Redesigning a nanobody against a Catenovulum PEP-CTERM protein

The target is a PEP-CTERM sorting domain-containing protein from Catenovulum: MKVLNKRIGACAPLVLAASLFWHQSASAGLINNDFANEFDHWNGEVVSYNYLADMDNVASGDITASYVDNFSTSAGSATLTTSFDDENDYWSVVLFQDFTFDIIAPSNSLTLSLDVSYSLTDDFFDYAFVELLDLDDNLAAIDLTSGGAFDVTDWSGVNASIQFGVIDGDFDVFDSITISNLTITETTTDVPEPTSVALLLSGLLLLARQRWLGKTATSANNHTHNKVGV

The starting nanobody, numbered sequentially along its chain: QVQLQESGGGLVQPGGSLRLSCAASGSTIRLGTVGWYRQAPGKQREPVAISFPAGYLYYAEPVKGRFTISRDNAQNKVYLQMNSLKPEDTAVYYCWLFPRGSSSSSWGQGTQVTVSS

Folding the sequences together gives this model.
């Protein structure tokens, strides 16, 4: 099944890379998960309250470059921040990516790992979240807000969304969430090494090593003044 | 071509209850931000209750504890349960949907709620 249309404009290099490497995937379908290309393949959502109009407005999609105070990257991490200026209170800030999990071998497993930190200045109306969603609503959502490692093996081939958000319900200060070290790792149980060939090669290397060490020990005594002085 | 169709408005006495319903078509409410706004005569449209995809619920202070927003993603509907209604709740109530990944939101036609003896 093809990847979502939102990924067409920038997914070509990843598709080519996946075609070249028929072994364990590093990203399992998630693109730009280390934010090395800022917010390429990531969508934002910002809800803002306009003071003059006394009205909320919503922006969503490929908008992170239009909201530079609310979305930033640094050293492999992404930070979302609520903010305000003279015209608006930007009180809900969300980042998300829709993707399809790679299909993995039945014996393999998938682990989603991330670090989450957040700073909420008012516990009463402030909220931070990280969530993994099945876009087809077949699997229950996973709350990732605690950070760490999550077994997502059942998500093989699933159309999914990962989303992060921070919401400041009382408009009083900056609240933030930072995501880093976001990875999806396939753990293979494939041990393709033939035991007889591996034992033969190991034995040959040990024998060559012993012969080489015998020759170098004799030669080293004659040619190396530093090692003799040790 | 998102369409929102509201129902459940009407005339009710102070202290009464109403349940508003909004049926969405042309887009799913799942993963979207949905809610209810209201506009009283001579006033600006204001948010009443908003349901976010991650389960956060916003309520405007005047309605907190009296109104409850809920959604039914399978039927593509959103609801507003309004209890302990007061005359100041009299307004046209609008359903509002912002689909995930969209560049725009959609509004319903509005349903009148009148709280009067």
């Amino acid at each position: 099944m093809k990847v979502l249309n939102k990924r067409i404009g920038a997914c070509a290099p990843l598709v080519l890379a996946a075609s070249l490497f028929w072994h364990q995937s590093a990203s399992a379908g998630l693109i730009n998960n280390d934010f090395a290309n800022e917010f390429d393949h990531w969508n934002g959502e910002v809800v803002s309250y306009n003071y003059l109009a006394d009205m909320d407005n919503v922006a969503s999609g490929d908008i992170t470059a239009s909201y530079v105070d609310n979305f930033s990257t640094s050293a492999g991490s992404a930070t979302l921040t609520t903010s305000f200026d003279d015209e608006n209170d930007y009180w809900s800030v969300v980042l998300f990516q829709d993707f399809t999990f790679d299909i993995i071998a039945p014996s393999n497993s998938l682990t989603l790992s991330l670090d989450v930190s957040y700073s909420l200045t008012d516990d009463f109306f402030d909220y931070a979240f990280v969530e993994l969603l099945d876009l087809d609503d077949n699997l229950a959502a996973i709350d990732l807000t605690s950070g760490g490692a999550f077994d997502v093996t059942d998500w093989s081939g699933v159309n999914a969304s990962i989303q992060f958000g921070v919401i400041d319900g009382d408009f009083d200060v900056f609240d933030s969430i930072t995501i880093s070290n976001l990875t999806i790792t396939e753990t293979t149980t494939d041990v393709p090494e033939p035991t007889s060939v591996a034992l033969l090669l190991s034995g040959l290397l040990l024998l060559a090593r012993q012969r080489w060490l015998g020759k170098t020990a004799t030669s080293a005594n004659n040619h190396t003044h530093n090692k003799v002085g040790v | 071509q998102v369409q929102l169709q509201e129902s459940g408005g009407g005339l009710v006495q102070p202290g009464g209850s109403l349940r508003l319903s909004c049926a969405a078509s042309g887009s799913t409410i799942r993963l979207g931000t949905v809610g209810w706004y209201r506009q009283a005569p001579g006033k600006q449209r204001e948010p009443v209750a908003i349901s976010f995809p991650a389960g956060y619920l916003y309520y405007a202070e005047p309605v907190k504890g009296r109104f409850t927003i809920s959604r039914d993603n399978a039927q593509n509907k959103v609801y507003l349960q309004m209890n302990s209604l007061k005359p100041e709740d009299t307004a046209v109530y609008y359903c509002w949907l912002f689909p995930r990944g969209s560049s725009s939101s959609s509004w319903g036609q509005g349903t009148q709620v009148t709280v009067s003896s």

All structures and binding effects described here are predictions from computer-modelled interfaces, not measurements.

The first variant carries R100K in the nanobody's CDR3. The starting design, our initial template, cannot be placed reliably on the target, so Arg100 has no known partners. Predicted binding is weaker with lysine. The variant's position is also uncertain, leaving no contacts to explain the drop.

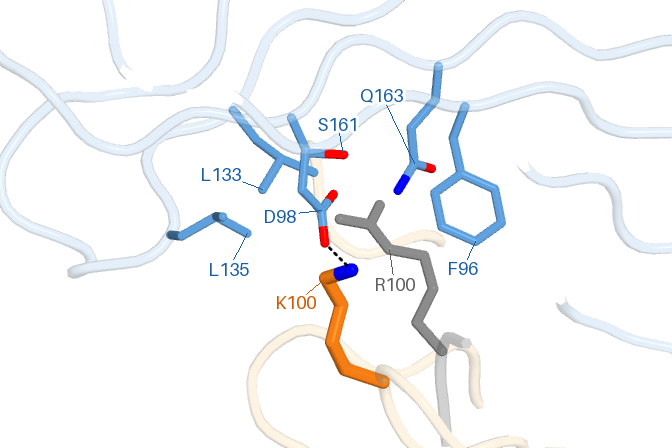
R100K near target Phe96, Asp98, Ser161 and Gln163, with the old side chain in gray, the new one in orange and target residues in blue. Dashes in these pictures mark polar contacts in a single prediction; some don't hold up in repeat predictions, and the text doesn't count them.

S102N, also in CDR3, trades a small hydroxyl side chain with undetermined contacts for a larger amide. The substitution is expected to reduce affinity. No clear binding arrangement emerges to suggest why, and serine stays.

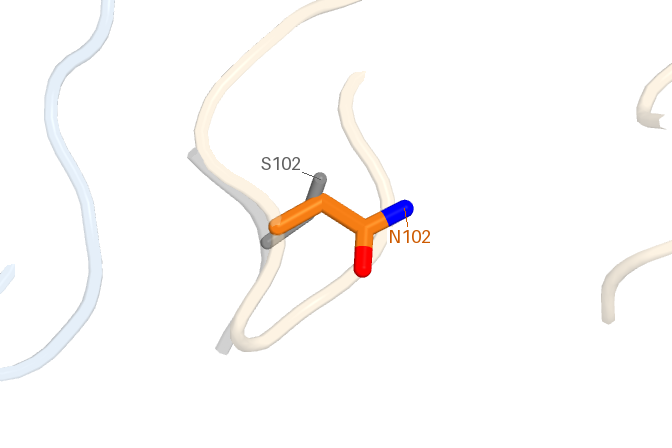
S102N, with no target residue near enough to draw.

F98W enlarges an aromatic side chain in the same loop, where the surroundings of Phe98 are likewise unresolved. This is predicted to be harmful. Tryptophan needs more room, but without a dependable structure we cannot say whether crowding is the cause.

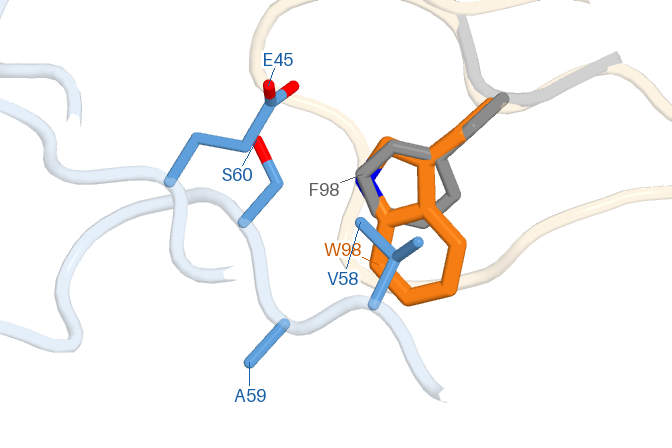
F98W beside target Glu45, Val58, Ala59 and Ser60.

In CDR1, R30K keeps a positive charge while changing the group that carries it. Arg30 has no assignable contacts in the template. The variant is predicted to bind more weakly, and its placement is too uncertain to supply a reason.

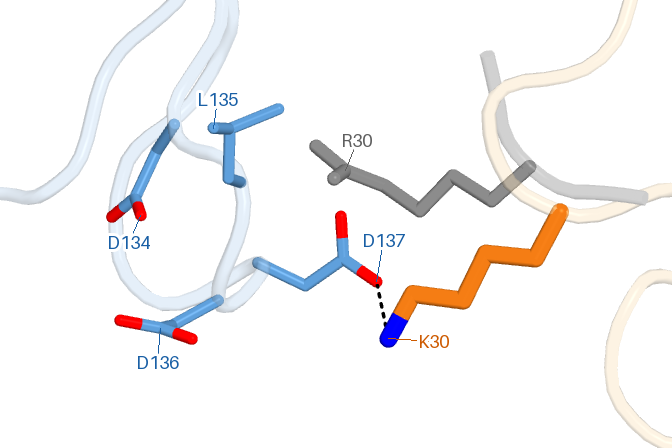
R30K with target Asp134, Leu135, Asp136 and Asp137.

G55D adds a negative charge to CDR2, at a glycine whose target neighbours are unknown. Predicted binding is essentially unchanged. Asp55 makes no consistent contact with the target, which may be why it matters so little here. The template keeps its glycine.

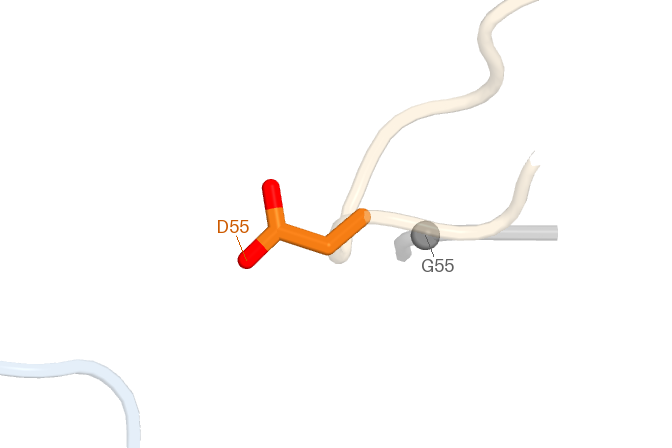
G55D, with no target residue within drawing range.

L31F replaces a branched CDR1 side chain, again without established partners, with an aromatic ring. Affinity is expected to fall. The modelled complex remains unsettled and offers no explanation.

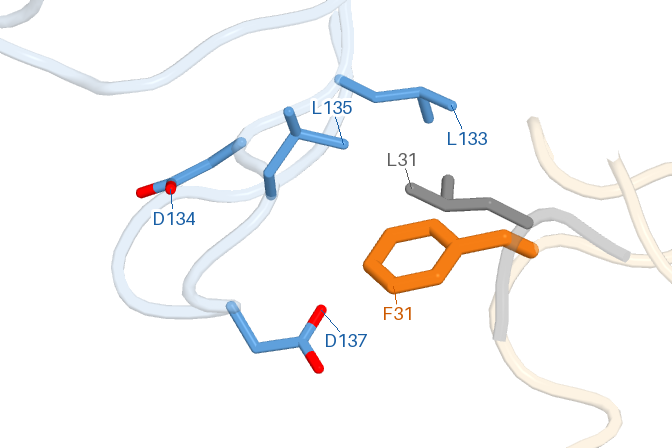
L31F alongside target Leu133, Asp134, Leu135 and Asp137.

A54G removes a methyl group from CDR2, where the contacts of Ala54 are undefined. The substitution is expected to enhance affinity greatly. The nanobody now takes up a defined position, with the Gly54 backbone hydrogen bonding to target Tyr127 and Glu131. Glycine probably lets the loop approach more closely, or adopt a backbone shape that alanine disfavors. This variant becomes the template.

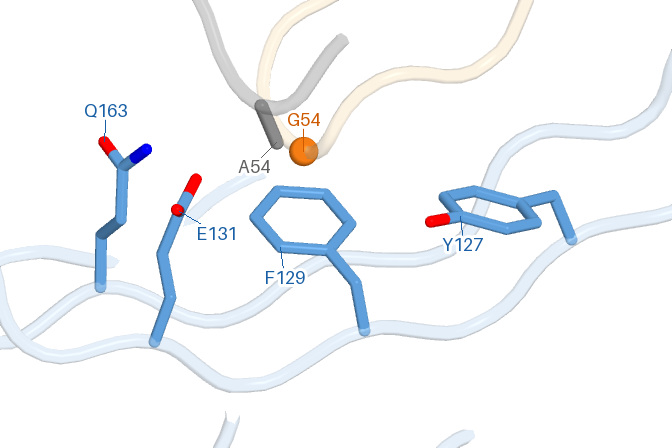
A54G with target Tyr127, Phe129, Glu131 and Gln163.

R100K is now made on the Gly54 template. Here Arg100 rests against target Phe96, forms a salt bridge with Asp98 and hydrogen bonds to Ser161. Predicted binding is far weaker, and the nanobody no longer has a reliable placement. Lysine retains the charge, so the site seems to need more: arginine's flat guanidinium group can lie against a ring while donating hydrogen bonds in several directions.

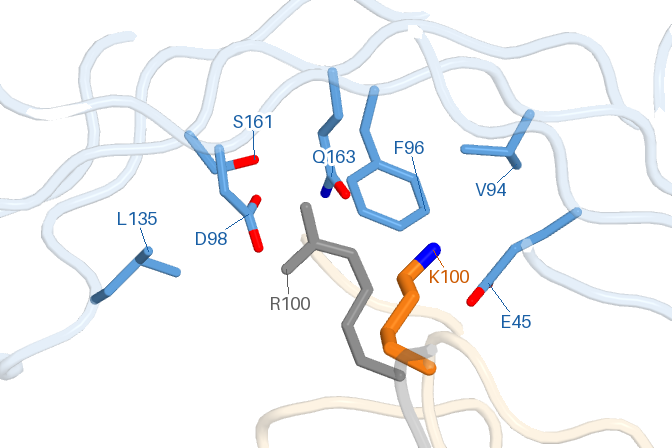
R100K overlaid on the earlier design's pose, with target Phe96, Asp98, Ser161 and Gln163.

G55D is also revisited on this template, where Gly55 only grazes target Tyr127. It is predicted to be very harmful. Asp55 sits close to the negatively charged target Glu131, and the salt bridge between nanobody Arg30 and target Asp137 disappears. Charge repulsion is the likely cause. The same substitution may have been harmless earlier because the loop was not yet seated against Glu131.

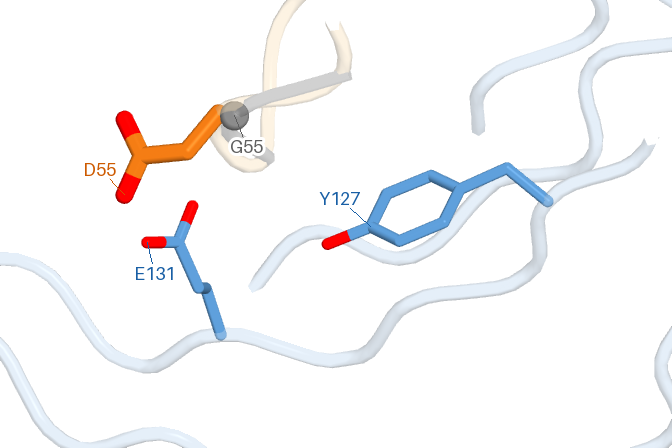
G55D next to target Tyr127 and Glu131.

Y58F removes the hydroxyl from a CDR2 tyrosine that lies against target Trp91 and Gly169. Predicted binding is stronger. Phe58 itself only brushes Gly169, but contacts shift elsewhere. Nanobody Tyr37 leaves target Asp56 to lean on Tyr49, nanobody Trp96 gains a hydrogen bond to Asp56, and nanobody Arg45 forms a salt bridge with target Asp54. Nanobody Leu31 loses touch with target Leu133. The benefit probably comes from this resettling, since the new ring contacts so little. Y58F joins A54G in the template.

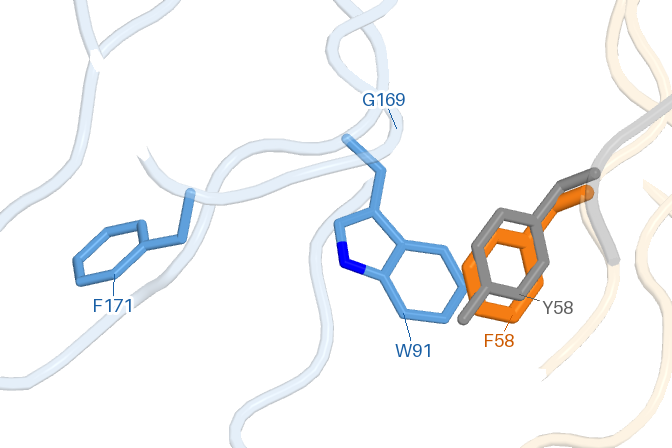
Y58F with target Trp91, Gly169 and Phe171.

R100S puts a short, neutral side chain in CDR3. In the current template, Arg100 contacts target Phe96, pairs with Asp98 and hydrogen bonds to Ser161 and Gln163. The substitution is expected to reduce affinity sharply, and the modelled complex becomes uncertain. Serine presumably lacks both the reach and the charge to maintain that network.

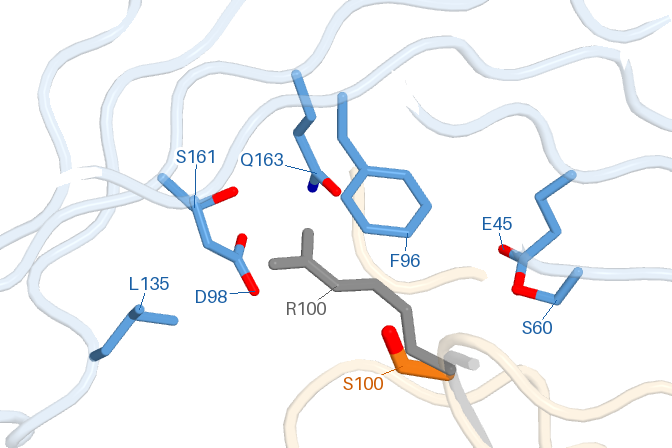
R100S superimposed on the earlier design's pose, with target Phe96, Asp98, Ser161 and Gln163.

Y56F takes the hydroxyl off Tyr56, a CDR2 residue nestled against target Tyr127 and Ile167. This is predicted to be harmful. Phe56 keeps those neighbours, adds target Phe129 and makes a backbone hydrogen bond to Glu131. Farther away, nanobody Leu31 meets target Leu135, and nanobody Tyr37 returns from target Tyr49 to Asp56. Nanobody Arg30 loses its hydrogen bond to the backbone of target Asp134 and its packing against Asp137. The distant losses may outweigh the gains, though the contacts alone do not settle it. Tyr56 stays.

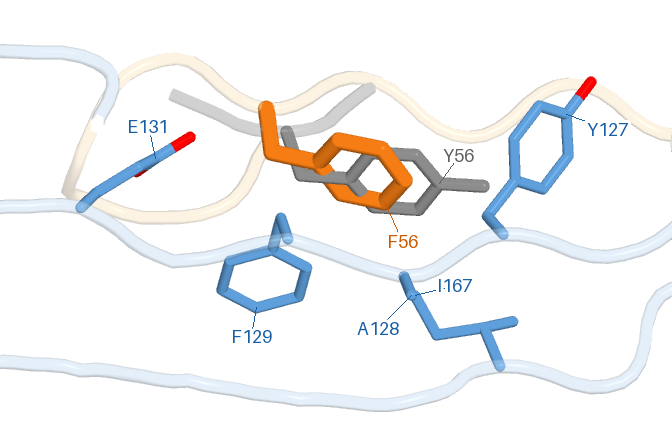
Y56F with the old binder laid onto the new pose, near target Tyr127, Phe129, Glu131 and Ile167.

R100K is next applied to the template carrying A54G and Y58F, where Arg100 engages target Phe96, Asp98, Ser161 and Gln163. Predicted affinity drops steeply. No trustworthy arrangement is found for the lysine variant, again suggesting that positive charge cannot stand in for arginine's shape and hydrogen bonding.

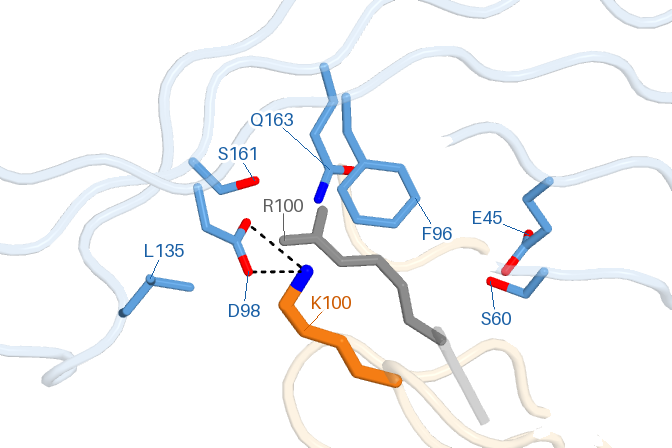
R100K among target Phe96, Asp98, Ser161 and Gln163.

F52N puts a small polar amide in place of a CDR2 ring that sits against target Trp91, Ser92 and Ile167. Binding is predicted to be much weaker, and the variant cannot be positioned with confidence. Asparagine probably fails to cover this largely hydrophobic patch as phenylalanine does.

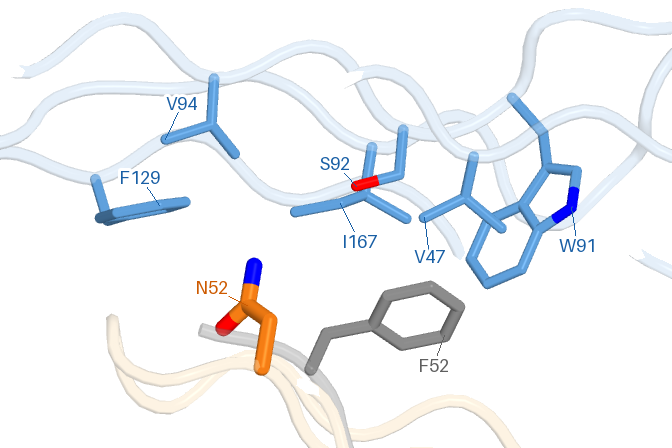
F52N with target Trp91, Ser92, Phe129 and Ile167.

The best design overall combines A54G and Y58F, with a confidently modelled interface and far stronger predicted binding than the start: QVQLQESGGGLVQPGGSLRLSCAASGSTIRLGTVGWYRQAPGKQREPVAISFPGGYLFYAEPVKGRFTISRDNAQNKVYLQMNSLKPEDTAVYYCWLFPRGSSSSSWGQGTQVTVSS

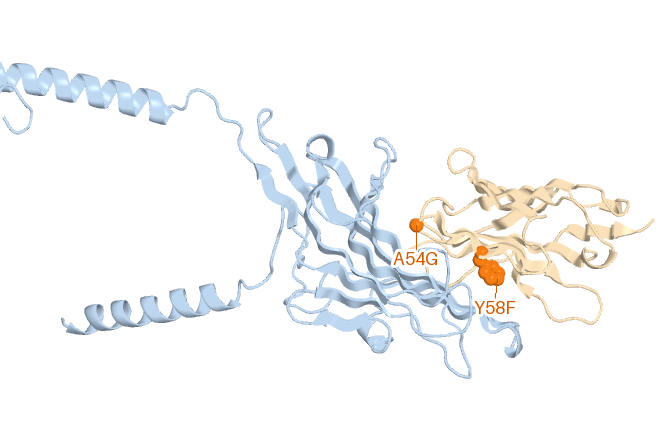
The whole final complex, with the target in pale blue, the nanobody in pale orange and side chains that differ from the start as orange spheres.

Against this target, the predictions favor a CDR2 that fits closely and presents aromatic rings. That means glycine at 54 for backbone hydrogen bonding to target Tyr127 and Glu131, phenylalanine at 52 against target Trp91 and Ile167, and tyrosine at 56 against target Tyr127 and Ile167. Position 58 does better with phenylalanine than tyrosine, apparently through effects elsewhere. In CDR3, they strongly favor arginine at 100, which links target Phe96, Asp98, Ser161 and Gln163.

The modelled interface also draws on nanobody Arg30, paired with target Asp137, and nanobody Trp96 and Phe98, lying across target Val47 and Val58. Framework residues Tyr37, Arg45 and Pro47 gather around target Tyr49. Of these, only positions 30 and 98 are tested, and only in the starting design, where the original residues are preferred, as are Leu31 and Ser102.

The predictions argue most strongly against lysine or serine at 100, a small polar residue like asparagine at 52, and a negative charge at 55 once CDR2 sits beside target Glu131.